The target is a DUF4325 domain-containing protein from Leptospira, possibly a single domain of it.

Target sequence: MVLKLLDYVSNGSSAMEGNEIFEILLNLLETNENISISFKGLGAVSSSFVNSAFIRLLDKYSFNEIQKRIKFIDTLKIHNNLIKQRFQFETSTRLTNTKV

Starting nanobody, numbered sequentially along the chain: EVQLVESGGGLVQPGGSLRLSCAASGVTFGLYDVGWFRQAPGKGREFVATHEPEFLGGRTNYADSVKGRFTISRDNAGNSVYLQMNSLRAEDTAVYYCLFILGGPGPGERDIKYWGQGTQVTVSS

A model of the two together, with the target as the first chain:
Amino acid sequence: MVLKLLDYVSNGSSAMEGNEIFEILLNLLETNENISISFKGLGAVSSSFVNSAFIRLLDKYSFNEIQKRIKFIDTLKIHNNLIKQRFQFETSTRLTNTKV
Amino acid sequence: EVQLVESGGGLVQPGGSLRLSCAASGVTFGLYDVGWFRQAPGKGREFVATHEPEFLGGRTNYADSVKGRFTISRDNAGNSVYLQMNSLRAEDTAVYYCLFILGGPGPGERDIKYWGQGTQVTVSS
């Protein structure tokens, strides 16, 4: 299953666009074992978009599940670096936090 | 907290094979670019191979001197990276280091790097 982001978003600049992608991804993950997310045709995207669309998946899935079931394709280096940075920050924060 | 433990080095004849392993703990392994560097006596560290995170394409890169002879692989379930070294030559003699890299957060920012302790590979008849 391939989700082409430009079918649903204008430019990946906002949390609102990210929230729409998140809801689509939740539905697709219920019916598909593996999903490829295509960045084809997108330029730079915001951290708000990445957080709302993809990082938010950590609320329902472990990182190990995400990396097994989701692949990011047709990405530029700027997309890959942002995705890695946001996942690294969030997984490190969750690893080092204690429940208060 | 972060530990990288290399193994698999040793003495081997020219034309022989070795498989190096590097086991990681204390990191979210699947996010890192992983790789191997080597250092021969009297030389600086030399790039050997890298492997990107699988969920971001899993691309590999090799130094020209090892292309076709060495294969890097990773096992996310075992938090491990491997280097299969075939058709070994005397010039492959070096200490081999595994390396985990997370790119810096922005332009001009330093990468986060973790190095293993090194494992000796000696190719001699």

All structures and outcomes described here are computational predictions, and none has been checked by experiment.

The first candidate, Y32F in CDR1, leaves predicted affinity essentially unchanged. Binder Tyr32 only grazes target Gln88, and phenylalanine does the same, suggesting that the hydroxyl contributes little here. The starting design remains the incumbent, the best design so far and the parent of the next candidate.

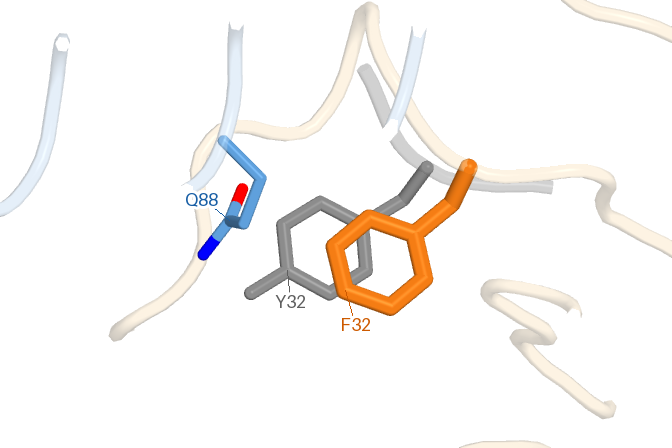
Y32F beside target Gln88, with the old side chain in gray, the new one in orange and target residues in blue. Here and below, any dashes link polar atoms that lie close in one sampled model; the description keeps to bonds found in a majority of the models.

G30S, also in CDR1, is predicted to bind about as well as the incumbent. Binder Gly30 lies at the edge of target Phe63 and Gln67, and serine adds a hydroxyl that hydrogen-bonds to Gln67. Binder Pro53 also settles against target Lys84, but framework Asn76 loses its own bond to Gln67. One polar partner may simply replace another, and the substitution is not retained.

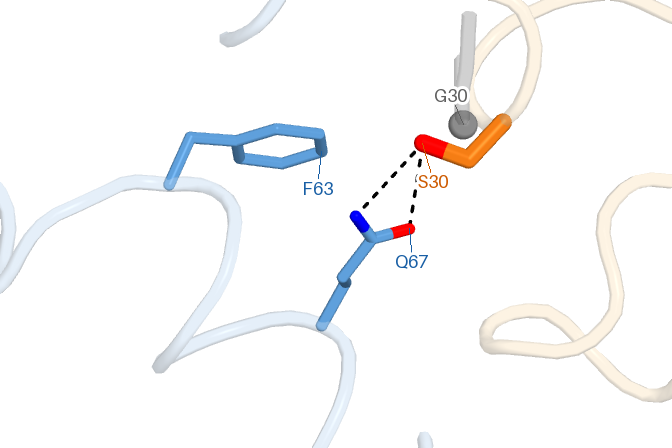
G30S with target Phe63 and Gln67.

L56Q+G106S is predicted to bind far worse. In the incumbent, CDR2 Leu56 nestles among target Phe72, Asn80, Ile83 and Lys84, whereas CDR3 Gly106 has no consistent target partner. The candidate cannot be placed reliably on the target, so its new contacts are unknown. A polar amide plausibly suits the greasy surface of Phe72 and Ile83 poorly, although this pair alone cannot separate that effect from the change in CDR3. Neither substitution is kept.

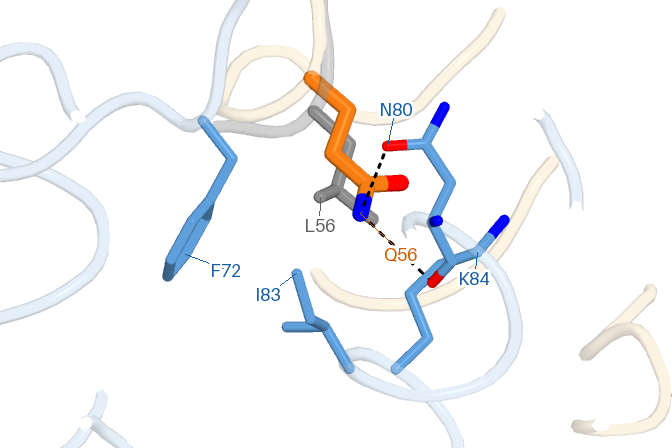
L56Q with target Phe72, Asn80, Ile83 and Lys84.

With G30W+P53K, predicted affinity decreases sharply. Binder Gly30 lightly touches target Phe63 and Gln67, and Pro53 in CDR2 just reaches target Lys84. Again no dependable binding arrangement emerges. Tryptophan may be too large for a position that tolerates serine, while lysine brings a positive charge near Lys84 and removes proline's constraint on the loop. Either could be responsible, and the incumbent stands.

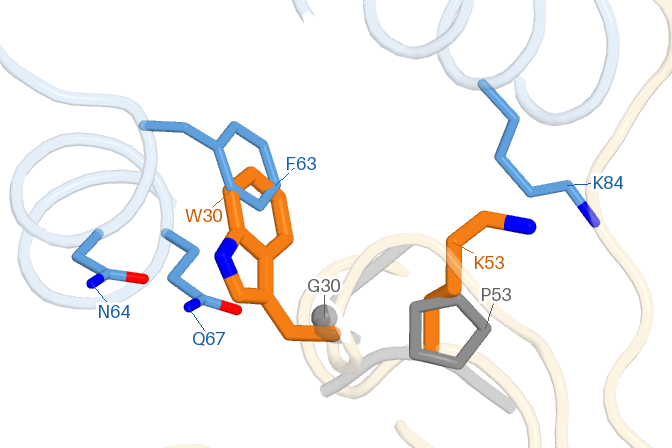
G30W+P53K laid onto the incumbent's pose, with target Phe63, Asn64, Gln67 and Lys84.

T28I+L31M, both in CDR1, is expected to enhance affinity. Isoleucine keeps the contact of binder Thr28 with target Phe63 but gives up its hydrogen bond to target Thr91. Binder Leu31 rests against target Phe63, Phe87 and Gln88; methionine keeps Phe63 and Gln88, trades Phe87 for Thr91, and forms a backbone hydrogen bond to Gln88.

Elsewhere, binder Tyr32 closes in on target Gln88, Asp33 lies against target Lys84, and Glu52 hydrogen-bonds to target Asn80, while the bond from binder Asn76 to target Gln67 is lost. A more hydrophobic residue 28 and a more flexible residue 31 may seat CDR1 better on this helical surface, but their contributions cannot be separated. This candidate becomes the incumbent.

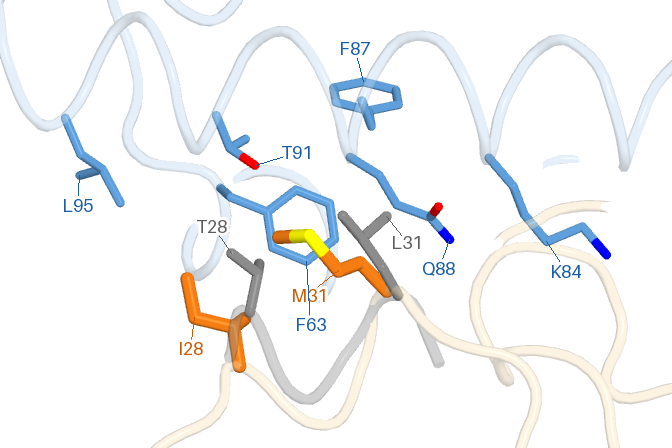
T28I+L31M with target Phe63, Lys84, Phe87, Gln88, Thr91 and Leu95.

D33E+G57N is a poorer predicted binder. In CDR1, glutamate preserves the salt bridge between binder Asp33 and target Lys84 but not the accompanying close packing. In CDR2, Gly57 skirts target Lys71 and Phe72, whereas asparagine hydrogen-bonds to target Thr75. Binder Pro105 gains contact with target Phe89, but Tyr32 loosens from target Gln88 and Arg59 loses its bond to the Thr75 backbone. The longer acid may fit less snugly, or the loop may need glycine's flexibility. Both substitutions are dropped.

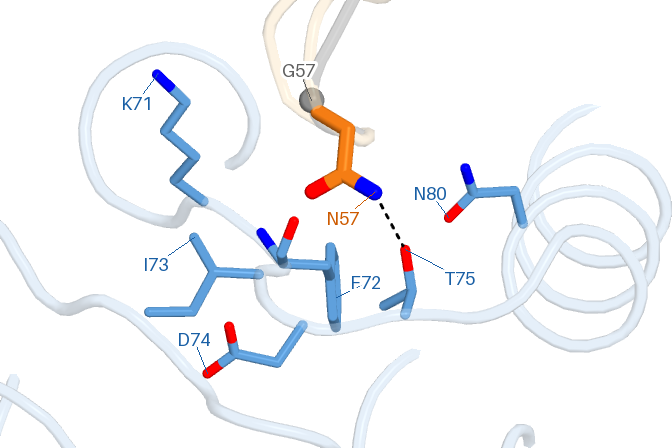
G57N with target Lys71, Phe72, Ile73, Asp74, Thr75 and Asn80.

M31W+G103Y is expected to reduce affinity. Tryptophan at binder position 31 keeps target Phe63 and Thr91 and reaches Ile66 and Phe87, but loses both the packing and the backbone bond that methionine makes with Gln88. In CDR3, tyrosine lies along target Lys84, Gln85 and Gln88, while the backbone bond of Gly103 to Gln88 disappears. Binder Pro105 gains target Phe89, and Glu52 releases target Asn80. The extra aromatic surface apparently does not make up for the lost hydrogen bonds, and the incumbent is unchanged.

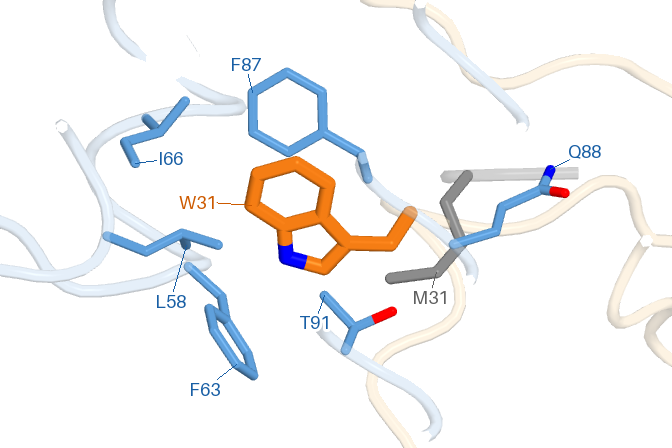
M31W with target Leu58, Phe63, Ile66, Phe87, Gln88 and Thr91.

Predicted affinity increases with L102P in CDR3. Leucine and proline each make only glancing contact with target Gln88. Binder Phe55 gains contact with target Ile83, while Asp33 loses its packing against target Lys84 and Glu52 loses a salt bridge to the same lysine. These shifts do not readily explain the gain. Proline restricts the backbone and may hold the loop in a favorable shape, and it is carried into the new incumbent.

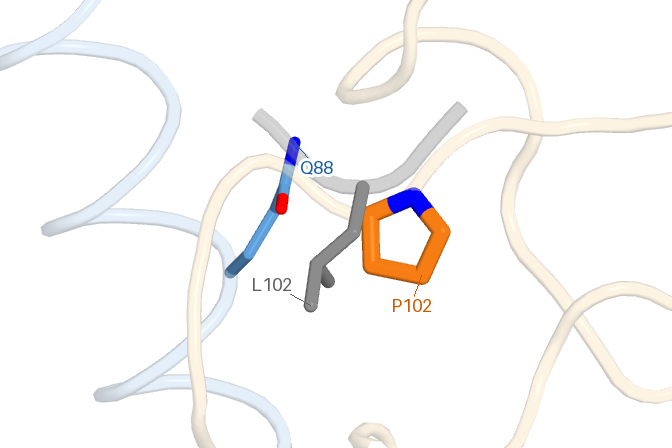
L102P beside target Gln88.

G103E+E109G, both in CDR3, is a better predicted binder. Binder Gly103 offers only backbone hydrogen bonds, to target Gln85 and Gln88. Glutamate retains the bond to Gln88, extends along target Asn81, Lys84 and Gln85, and forms a salt bridge with Lys84. Position 109 has no persistent target contact as either residue. An acid suits this polar helix face with its positively charged lysine, making Glu103 the likelier source of the gain, although an indirect effect of Gly109 is not excluded. Both substitutions pass into the incumbent.

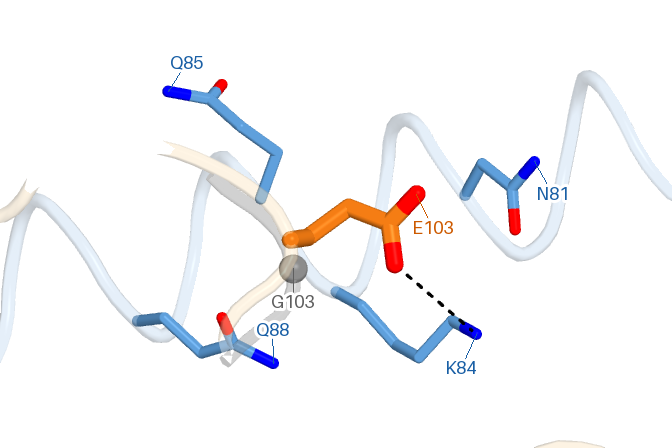
G103E with target Asn81, Lys84, Gln85 and Gln88.

G104R+K113E has no appreciable effect on predicted binding. Neither CDR3 position engages the target consistently before or after substitution, which may be why such marked changes in charge matter so little. Binder Leu56 loses a backbone hydrogen bond to target Asn80 without evident cost. The pair is not adopted.

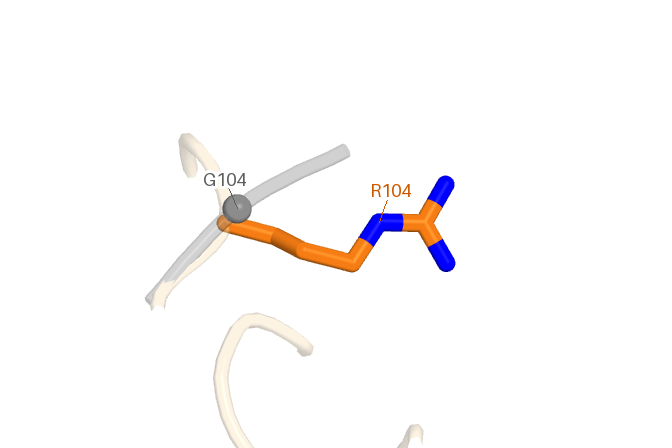
G104R, with no target residue close enough to be drawn.

F55V+E103Q ranks worse than the incumbent. CDR2 Phe55 spans target Phe63, Gln67, Phe72 and Phe87, and its backbone hydrogen-bonds to that of Phe72 on a target strand. Valine keeps the backbone bond and the Gln67 contact but no longer reaches the aromatic rings. Glutamine at binder position 103 preserves the contacts of glutamate except for the salt bridge to target Lys84.

Binder Met31 also shifts from target Thr91 toward Lys84 and Phe87, and Leu56 loses its backbone bond to target Asn80. Both the missing aromatic packing and the missing charge are plausible costs, and neither substitution is retained.

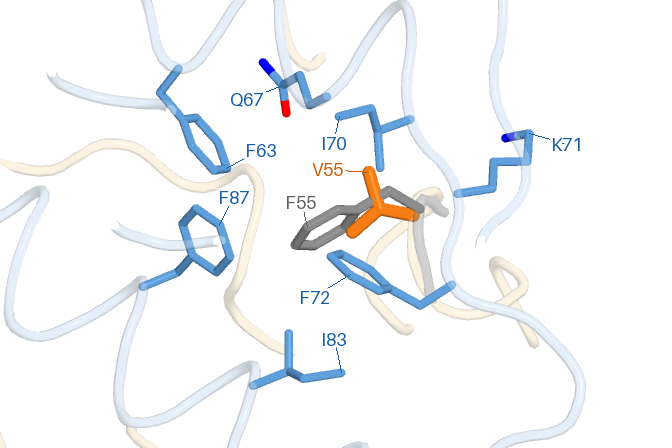
F55V with target Phe63, Gln67, Ile70, Lys71, Phe72, Ile83 and Phe87.

M31R is expected to reduce affinity substantially. Like binder Met31, arginine lies against target Phe63, Gln88 and Thr91 and makes the backbone bond to Gln88, and it adds a hydrogen bond to Thr91. Binder Glu52 and Arg59 also gain bonds, to target Asn80 and the Thr75 backbone respectively. The contacts therefore do not account for the decline. One possibility is the cost of stripping water from a charged group beside hydrophobic Phe63. Methionine stays.

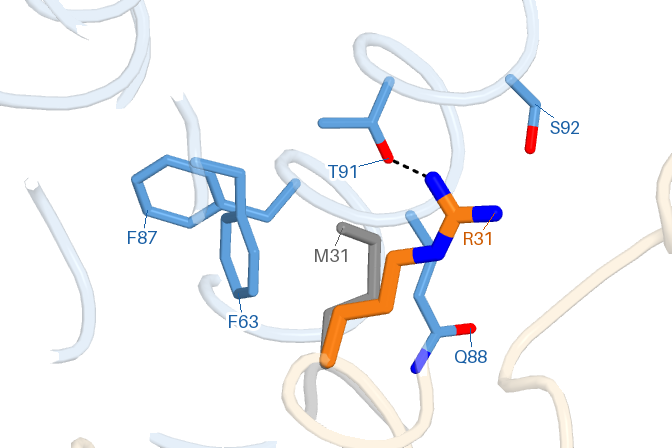
M31R with target Phe63, Phe87, Gln88, Thr91 and Ser92.

Y32W ranks far worse. Tryptophan rests against target Gln88 as binder Tyr32 does, so the differences lie elsewhere. Framework Asn76 loses the packing and hydrogen bond it makes with target Gln67 in this incumbent, and binder Glu103 parts from target Asn81, while Glu52 gains a bond to target Asn80. Since phenylalanine is tolerated in the starting design, the larger indole may be shifting how the binder sits. Tyrosine is kept.

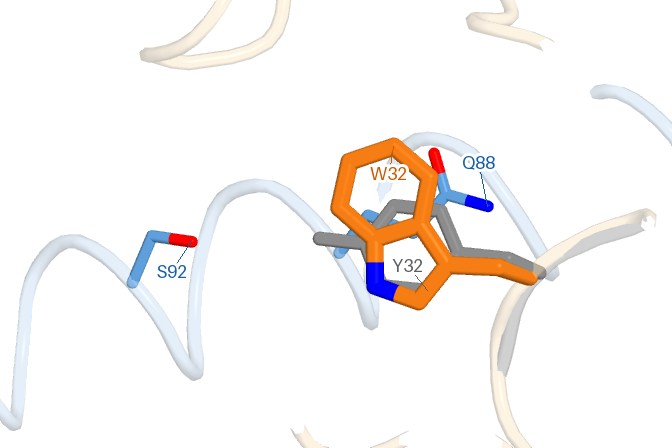
Y32W with target Gln88 and Ser92.

For P53E+E103Q, predicted affinity decreases markedly. Glutamate keeps the contact of binder Pro53 with target Lys84 and adds a hydrogen bond to target Gln88, but forms no salt bridge. Binder Gln103 loses the salt bridge to Lys84 and the contact with target Gln85, and Leu56 loses its backbone bond to target Asn80. An acid at position 53 thus does not stand in for one at 103. Proline may also help shape CDR2, consistent with the result for P53K, although neither replacement is tested alone. The incumbent is retained.

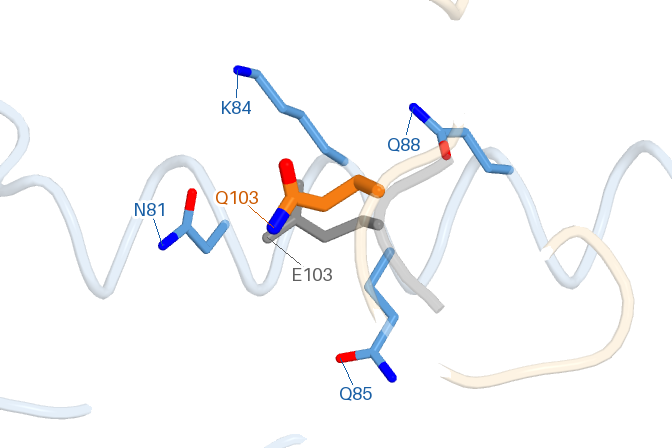
E103Q with target Asn81, Lys84, Gln85 and Gln88.

M31F+E103F is a much poorer predicted binder. Phenylalanine at binder position 31 keeps target Phe63, Thr91 and the backbone bond to Gln88, but exchanges packing against Gln88 for Gln67 and Phe87. At position 103, it retains target Asn81, Gln85 and its own backbone bond to Gln88 while losing Lys84 altogether.

Binder Ile28 gains target Leu95, and the Gly30 backbone bonds to target Gln67. However, binder Phe55 withdraws from target Phe63 and Gln67, and Leu56 loses its bond to target Asn80. The ring at position 31 may compete with Phe55 for the same surface, compounding the loss of the salt bridge. The candidate is set aside.

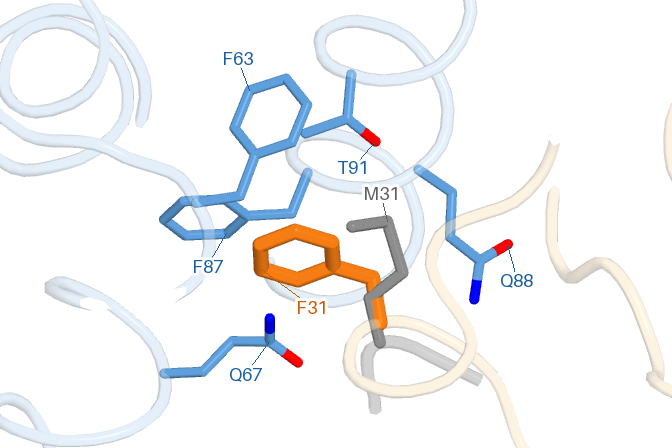
M31F with target Phe63, Gln67, Phe87, Gln88 and Thr91.

L56Q on its own is predicted to bind far worse. Binder Leu56 fits among target Phe72, Asn80, Ile83 and Lys84, with a backbone bond to Asn80, whereas the glutamine variant has no reliable placement on the target. This substitution alone is thus enough to disrupt the modelled complex, and it could also account for the result with L56Q+G106S. The likely reason is that an amide is unfavorable against the nonpolar side chains of Phe72 and Ile83. Leucine remains in the incumbent.

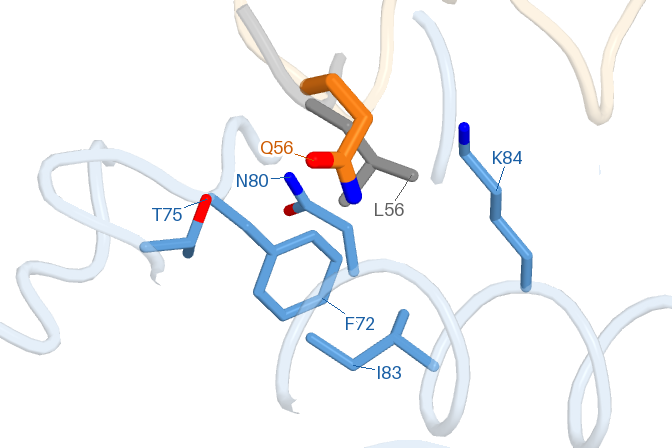
L56Q with target Phe72, Thr75, Asn80, Ile83 and Lys84.

The best design overall carries T28I+L31M+L102P+G103E+E109G. It is predicted to bind far better than the starting nanobody, and its interface is modelled with confidence.

Final sequence: EVQLVESGGGLVQPGGSLRLSCAASGVIFGMYDVGWFRQAPGKGREFVATHEPEFLGGRTNYADSVKGRFTISRDNAGNSVYLQMNSLRAEDTAVYYCLFIPEGPGPGGRDIKYWGQGTQVTVSS

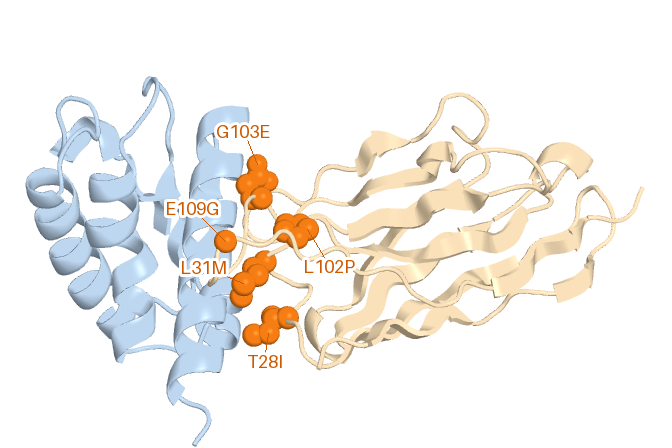
The whole final complex, with the target in pale blue, the binder in pale orange and the side chains that differ from the start as orange spheres.

Against this target, the predictions favor hydrophobic side chains over the surface formed by target Phe63, Phe72, Ile83 and Phe87. CDR2 supplies aromatic Phe55, which also pairs with the Phe72 backbone, and aliphatic Leu56, whose importance is shown by a single substitution. CDR1 adds Ile28 and a flexible, uncharged Met31 against Phe63, with Met31 and Tyr32 also meeting target Gln88. On the polar side, the predictions favor acids at binder positions 33 and 103 around target Lys84, backbone hydrogen bonds from positions 31 and 103 to Gln88, and proline at 102. Binder Pro53 against Lys84 and framework Asn76 against target Gln67 complete the interface.

The predictions clearly disfavor glutamine at binder position 56, arginine at 31 and tryptophan at 32. With less certainty, because these changes occur only in pairs, they also disfavor aromatic residues at 31 or 103, removal of the charge at 103, valine at 55, tryptophan at 30, charged replacements for Pro53, and D33E+G57N. Additional contacts do not by themselves improve predicted binding, and the better designs match the chemistry of each part of the target while leaving the existing CDR2 packing in place.